# Editing a nanobody against a BLUF domain protein

The target is a BLUF domain-containing protein from Sphingobacteriaceae.

Target sequence: MNAHSRPFFALIFVSSVTEILSKEEVSVIVEAERKQSNSNGLSGMAIVLGGNVLRYVEGNEENVIAEFKQASRNYNITNIIKLFDGSIAHRYFENYLFMSNVHPSLSDFKSPEMKEYLEECLSIDSMPMRIIKDFIKNNT

Starting nanobody, numbered sequentially along the chain: EVQLVESGGGLVQAGGSLRLSCAASGSIGSINVMGWYRQAPGKQRVVVASITRDGTTKYSNSVKGRFTISRDNAKNTVYLQMNSLKPEDTAVYYCWLALSLAAKYWGQGTQVTVSS

The structures and binding effects here, however plausible, are computed rather than measured.

1. The first round makes two edits in the nanobody's CDR3 loop, L to I at position 99 and A to F at position 102. L99 rests against the target's N74, while A102 touches the target's V53 and forms a backbone-to-backbone hydrogen bond with its T18. Is predicted binding better, worse or the same? Worse, and the model cannot place the variant reliably. Either edit could be responsible, so the starting design remains the parent, the best design so far.

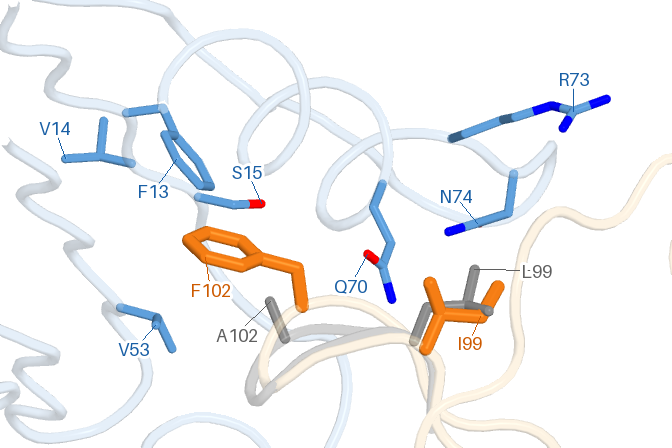
Positions 99 and 102 (L to I, A to F) near the target's S15, V53 and N74, with old side chains gray, new ones orange and target residues blue. In every panel, a dashed line is a polar contact in that particular model; a bond that most other predictions lack is treated as absent in the text.

2. Next comes S to I at position 100 in CDR3, where serine only grazes the target's I29 and E33. Would this impair predicted recognition of the target? Yes, severely, and no dependable bound arrangement emerges. A branched, greasy side chain may be awkward here, though there are no reliable contacts to confirm it. The serine stays.

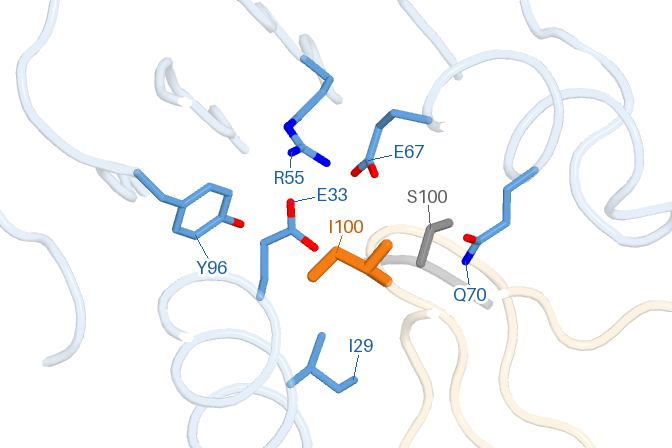
S to I at position 100, with the target's I29, E33, R55 and Y96.

3. The same lightly engaged serine is now edited from S to D at position 100. Should we expect a gain in binding? Yes, predicted binding improves. The aspartate lies against the target's Y75 and hydrogen bonds to it, so a short polar side chain seems to find a partner that serine misses. This variant becomes the parent.

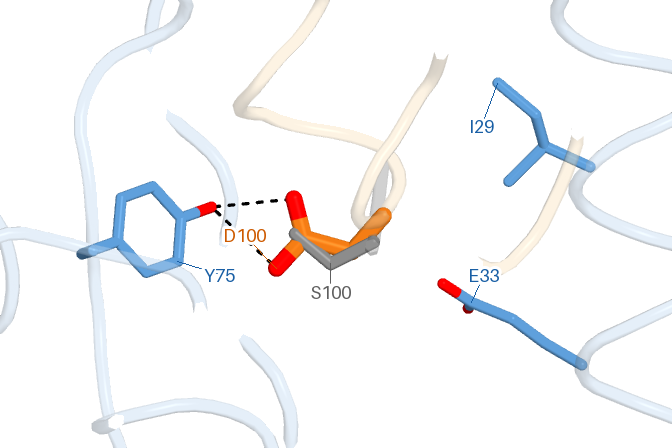
S to D at position 100, with the target's I29, E33 and Y75.

4. This round tries A to R at position 102. In the parent, alanine holds its backbone bond to the target's T18 and touches V53 and Y75 there. Is modelled binding unaffected? No, it drops. Arginine keeps a backbone bond to T18 and lies against the target's S15, V53 and I80, while the nanobody's D54 picks up contact with the target's K35. The likely cost is fitting a long, charged side chain into a partly hydrophobic spot, and the edit is dropped.

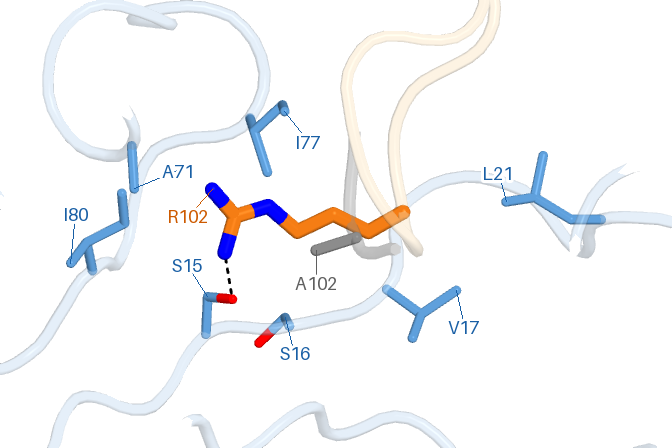
A to R at position 102, with the target's S15, V17 and I80.

5. Next door in CDR3, the edit is L to F at position 101. Leucine nestles against the target's hydrophobic I29, V48 and F98. Does predicted binding rise? No, it falls. The ring also reaches the target's V26, V30, E33, A46 and Y96, but the nanobody's A102 loses V53 and its K104 loses a backbone bond to T18. The extra bulk probably nudges the loop out of place, so leucine is kept.

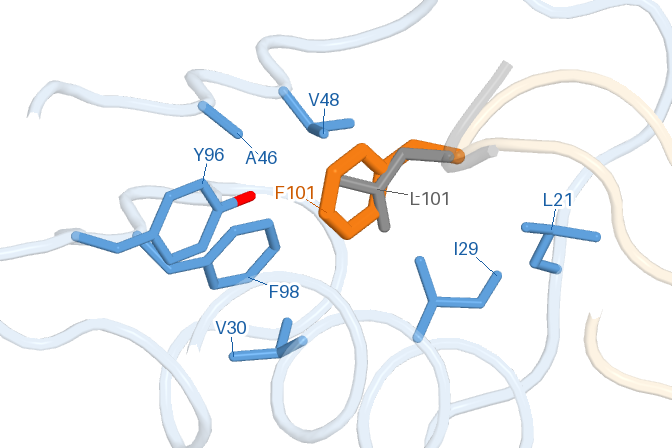
L to F at position 101, with the target's I29, V30, V48, Y96 and F98.

6. In CDR2, the edit is S to Y at position 50, where serine just brushes the target's V28. If built, would this variant be expected to beat the parent? Probably not; they come out about even. Tyrosine settles against the target's E24 and V28, but the nanobody's K58 loses a salt bridge with the target's E31. Gain and loss may cancel, and the parent is unchanged.

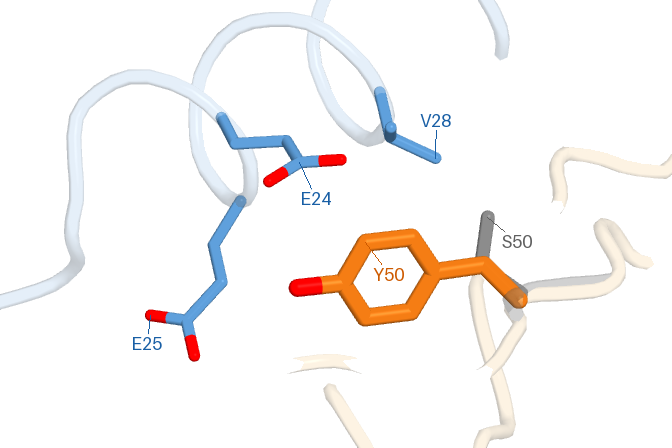
S to Y at position 50, with the target's E24, E25 and V28.

7. Two CDR1 edits arrive together, G to E at position 29 and N to V at position 32. Glycine sits at the edge of the target's R73, and asparagine skims its I29, A32 and E33. How does predicted binding compare with the parent's? It is better. The new glutamate lies along the target's Q70 and R73, with a salt bridge to R73 and a backbone hydrogen bond to N74. The valine meets the target's I29, and the nanobody's S30 gains contact with Q70 and its own backbone bond to N74. Charge pairing and hydrophobic contact could each help, and both edits carry forward.

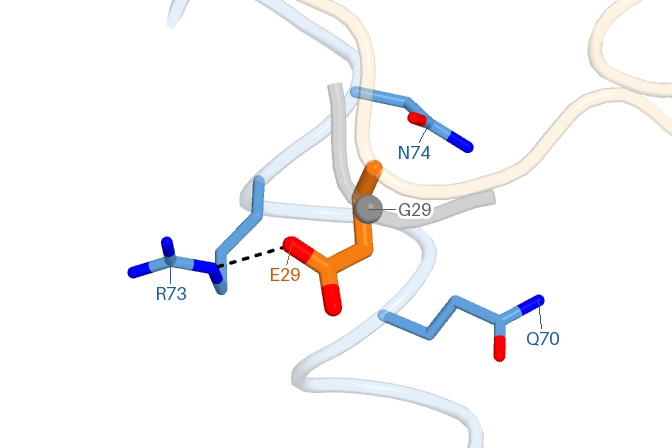
G to E at position 29, with the target's Q70, R73 and N74.

8. Now comes D to N at position 100, where aspartate both rests on and hydrogen bonds to the target's Y75. Would this harm recognition in the model? Yes, it would. Asparagine keeps the hydrogen bond but loses the close fit, and the nanobody's E29 slips off the target's Q70. The two side chains are nearly the same size, which suggests that the negative charge matters. Aspartate stays.

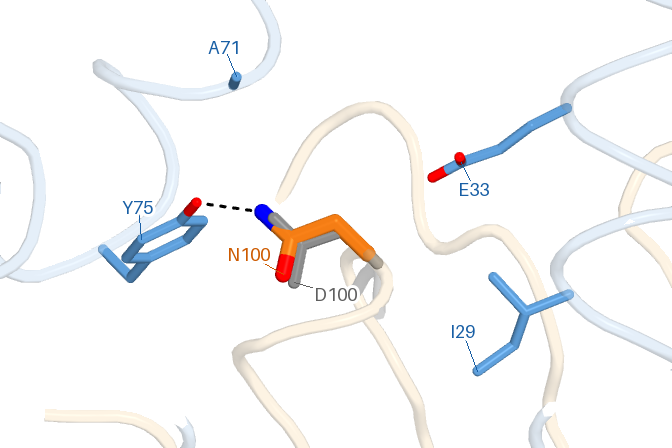
D to N at position 100, with the target's I29, E33, A71 and Y75.

9. This round makes the edit D to L at position 54 in CDR2, where aspartate has only glancing contact with the target's K35. Is this a predicted gain in binding? No, it is a loss. Leucine is just as loosely engaged, so the contacts say little. An acid may simply suit the nearby positive lysine better, and it is retained.

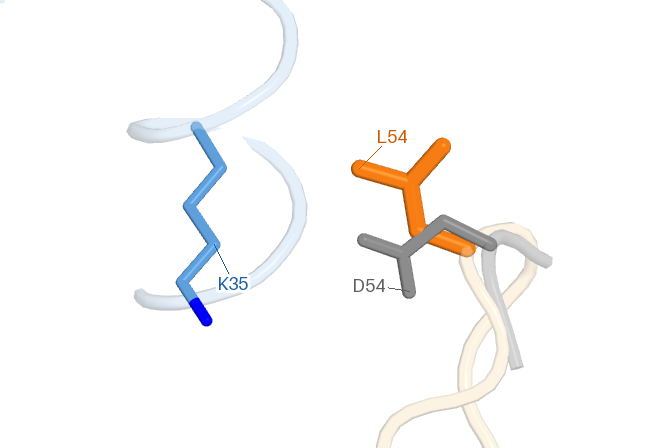
D to L at position 54, with the target's K35.

10. Back in CDR1, the edit is S to R at position 27, whose serine hardly reaches the target's R73 and N74. Is it true that predicted binding would be unaffected? Yes, essentially. Arginine stretches across the target's R73, N74 and Y75 and hydrogen bonds to the backbone of S72, R73 and Y75. Pinning a flexible, positive side chain beside another arginine may cost what those bonds earn. The edit is not adopted.

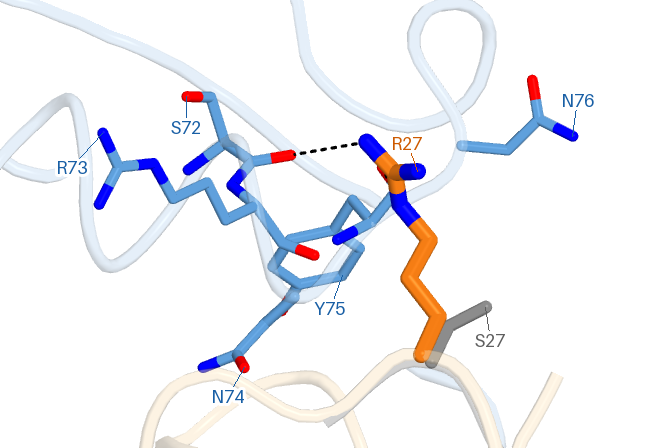
S to R at position 27, with the target's S72, R73, N74 and Y75.

11. The next edit is L to G at position 101, replacing the leucine that sits against the target's I29, V48 and F98. Does computed binding go up? No, it falls sharply, and the bound position becomes uncertain. Glycine presumably leaves the hydrophobic patch empty and loosens the loop, so the parent stands.

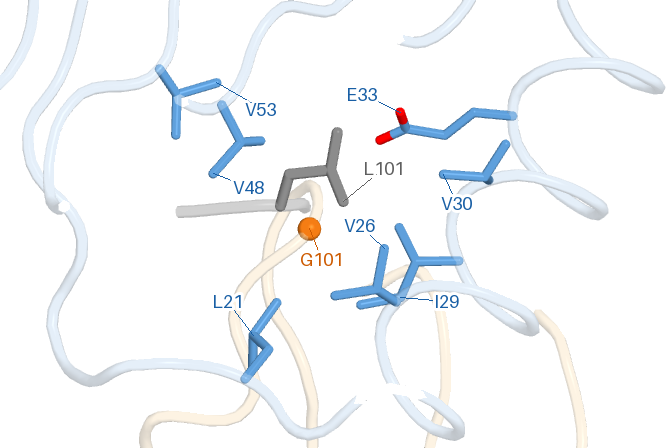
L to G at position 101, overlaid on the parent's pose, with the target's I29, V30 and V48.

12. The same leucine, still against the target's I29, V48 and F98, is edited from L to R at position 101. Would this variant be expected to outdo the parent? Probably not; it falls far short, again without a trustworthy placement. A charge is likely unwelcome among these nonpolar residues, and leucine remains.

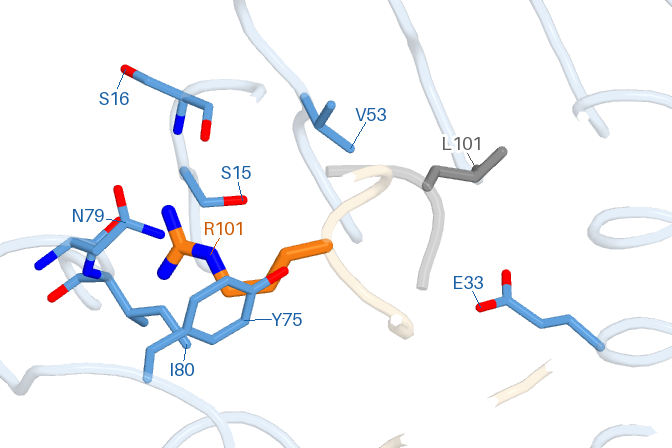
L to R at position 101, overlaid on the parent's pose, with the target's E33, V53 and Y75.

13. This round tries S to N at position 50, where serine still only brushes the target's V28. Does the prediction get better, get worse or hold steady? It gets better. Asparagine makes only faint contact with the target's E24 and V28, less than tyrosine does, so the contacts do not explain the gain. This variant is the new parent.

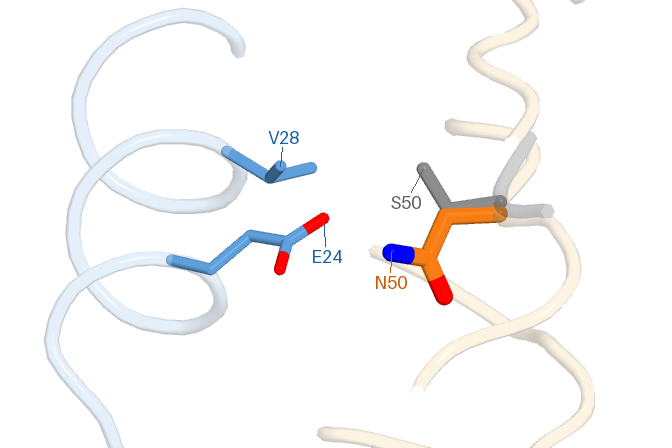
S to N at position 50, with the target's E24 and V28.

14. Here E to L at position 29 is paired with A to F at position 102. Glutamate engages the target's Q70, R73 and N74, while alanine bonds to its T18 and touches its V53. Would predicted recognition suffer? Yes, badly. Leucine keeps the contacts at position 29 except the salt bridge to R73. Phenylalanine spreads over the target's F13, S15, V53, R55 and Y75 but loses the T18 bond, and the nanobody's L101 trades the target's V48 for V30. Either lost polar link could matter, and neither edit is kept.

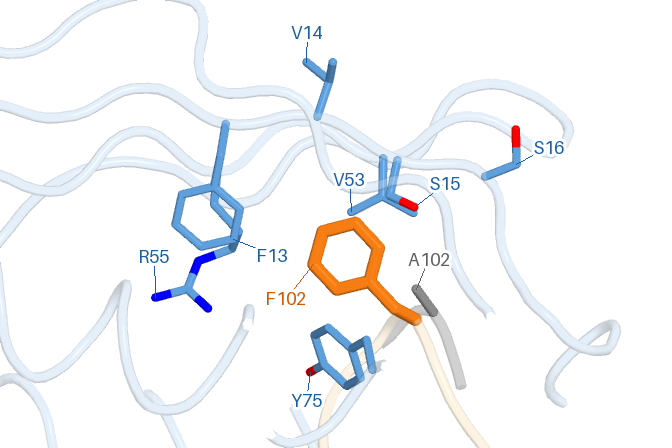
A to F at position 102, with the target's F13, S15, V53, R55 and Y75.

15. Another pair combines E to P at position 29 with R to L at position 53 in CDR2. Glutamate has its salt bridge to the target's R73 and contacts with Q70 and N74, and arginine hydrogen bonds to the target's Q36. Should this count as a predicted gain? No, it is a large loss. Proline merely rests on R73, leucine finds no stable partner, and the nanobody's S30 loses its bond to N74. Proline has no backbone hydrogen to donate and may distort CDR1, but the blame cannot be divided between the edits. Both are discarded.

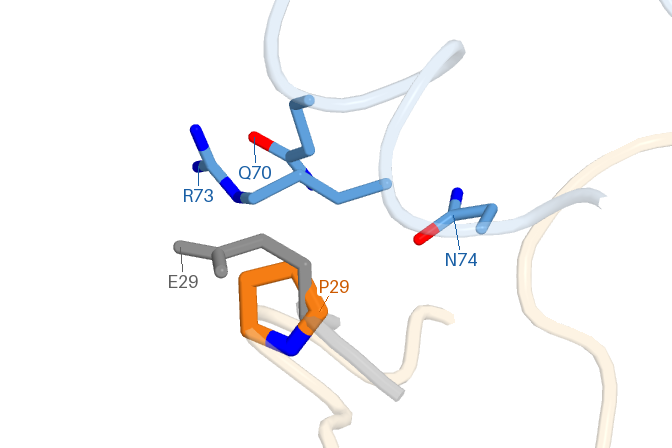
E to P at position 29, with the target's Q70, R73 and N74.

16. In CDR2, the edit is T to K at position 52, where threonine sits against the target's A32. Would modelled binding stay as it is? No, it drops steeply. Lysine meets the target's V28 instead, the nanobody shifts, and its E29 loses its fit against Q70 and R73 and its bond to N74. There seems to be too little room for a long, charged side chain, so threonine stays.

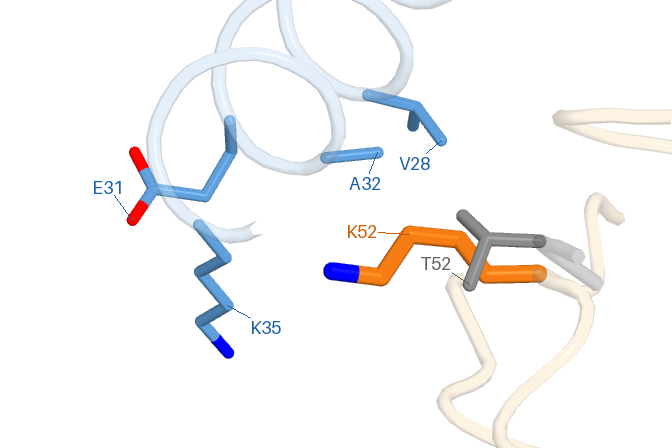
T to K at position 52, with the target's V28, E31, A32 and K35.

The best design is the parent from round 13, with G to E at position 29, N to V at 32, S to N at 50 and S to D at 100. Its predicted binding is far better than the starting design's, and its interface is modelled with confidence.

Final sequence: EVQLVESGGGLVQAGGSLRLSCAASGSIESIVVMGWYRQAPGKQRVVVANITRDGTTKYSNSVKGRFTISRDNAKNTVYLQMNSLKPEDTAVYYCWLALDLAAKYWGQGTQVTVSS

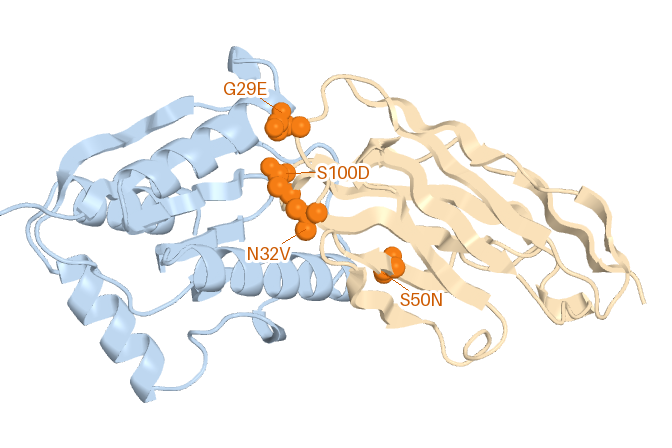
The final complex, with the target pale blue, the nanobody pale orange and side chains that differ from the start as orange spheres.

What does this target want from a binder? The predictions favor a closely fitted CDR3: leucine at 101 against the target's I29, V48 and F98, aspartate at 100 beside its Y75, and a small residue at 102 with its backbone bonded to T18. The nanobody's K104, never edited, adds salt bridges to the target's E19 and E25.

In CDR1, they favor glutamate at 29 facing the target's R73 together with valine at 32 on its I29. In CDR2, they favor asparagine at 50, compact threonine at 52, and aspartate at 54, which forms a salt bridge with the target's K35 in the final model. The nanobody's R53 bonds to the target's Q36, though its value is not tested alone.

The predictions argue against shrinking, enlarging or charging the nanobody's L101, putting long side chains at 52 or 102, and giving up its acids at 54 and 100. Extra contacts alone are a poor guide, since several larger side chains touch more of the target with no predicted benefit.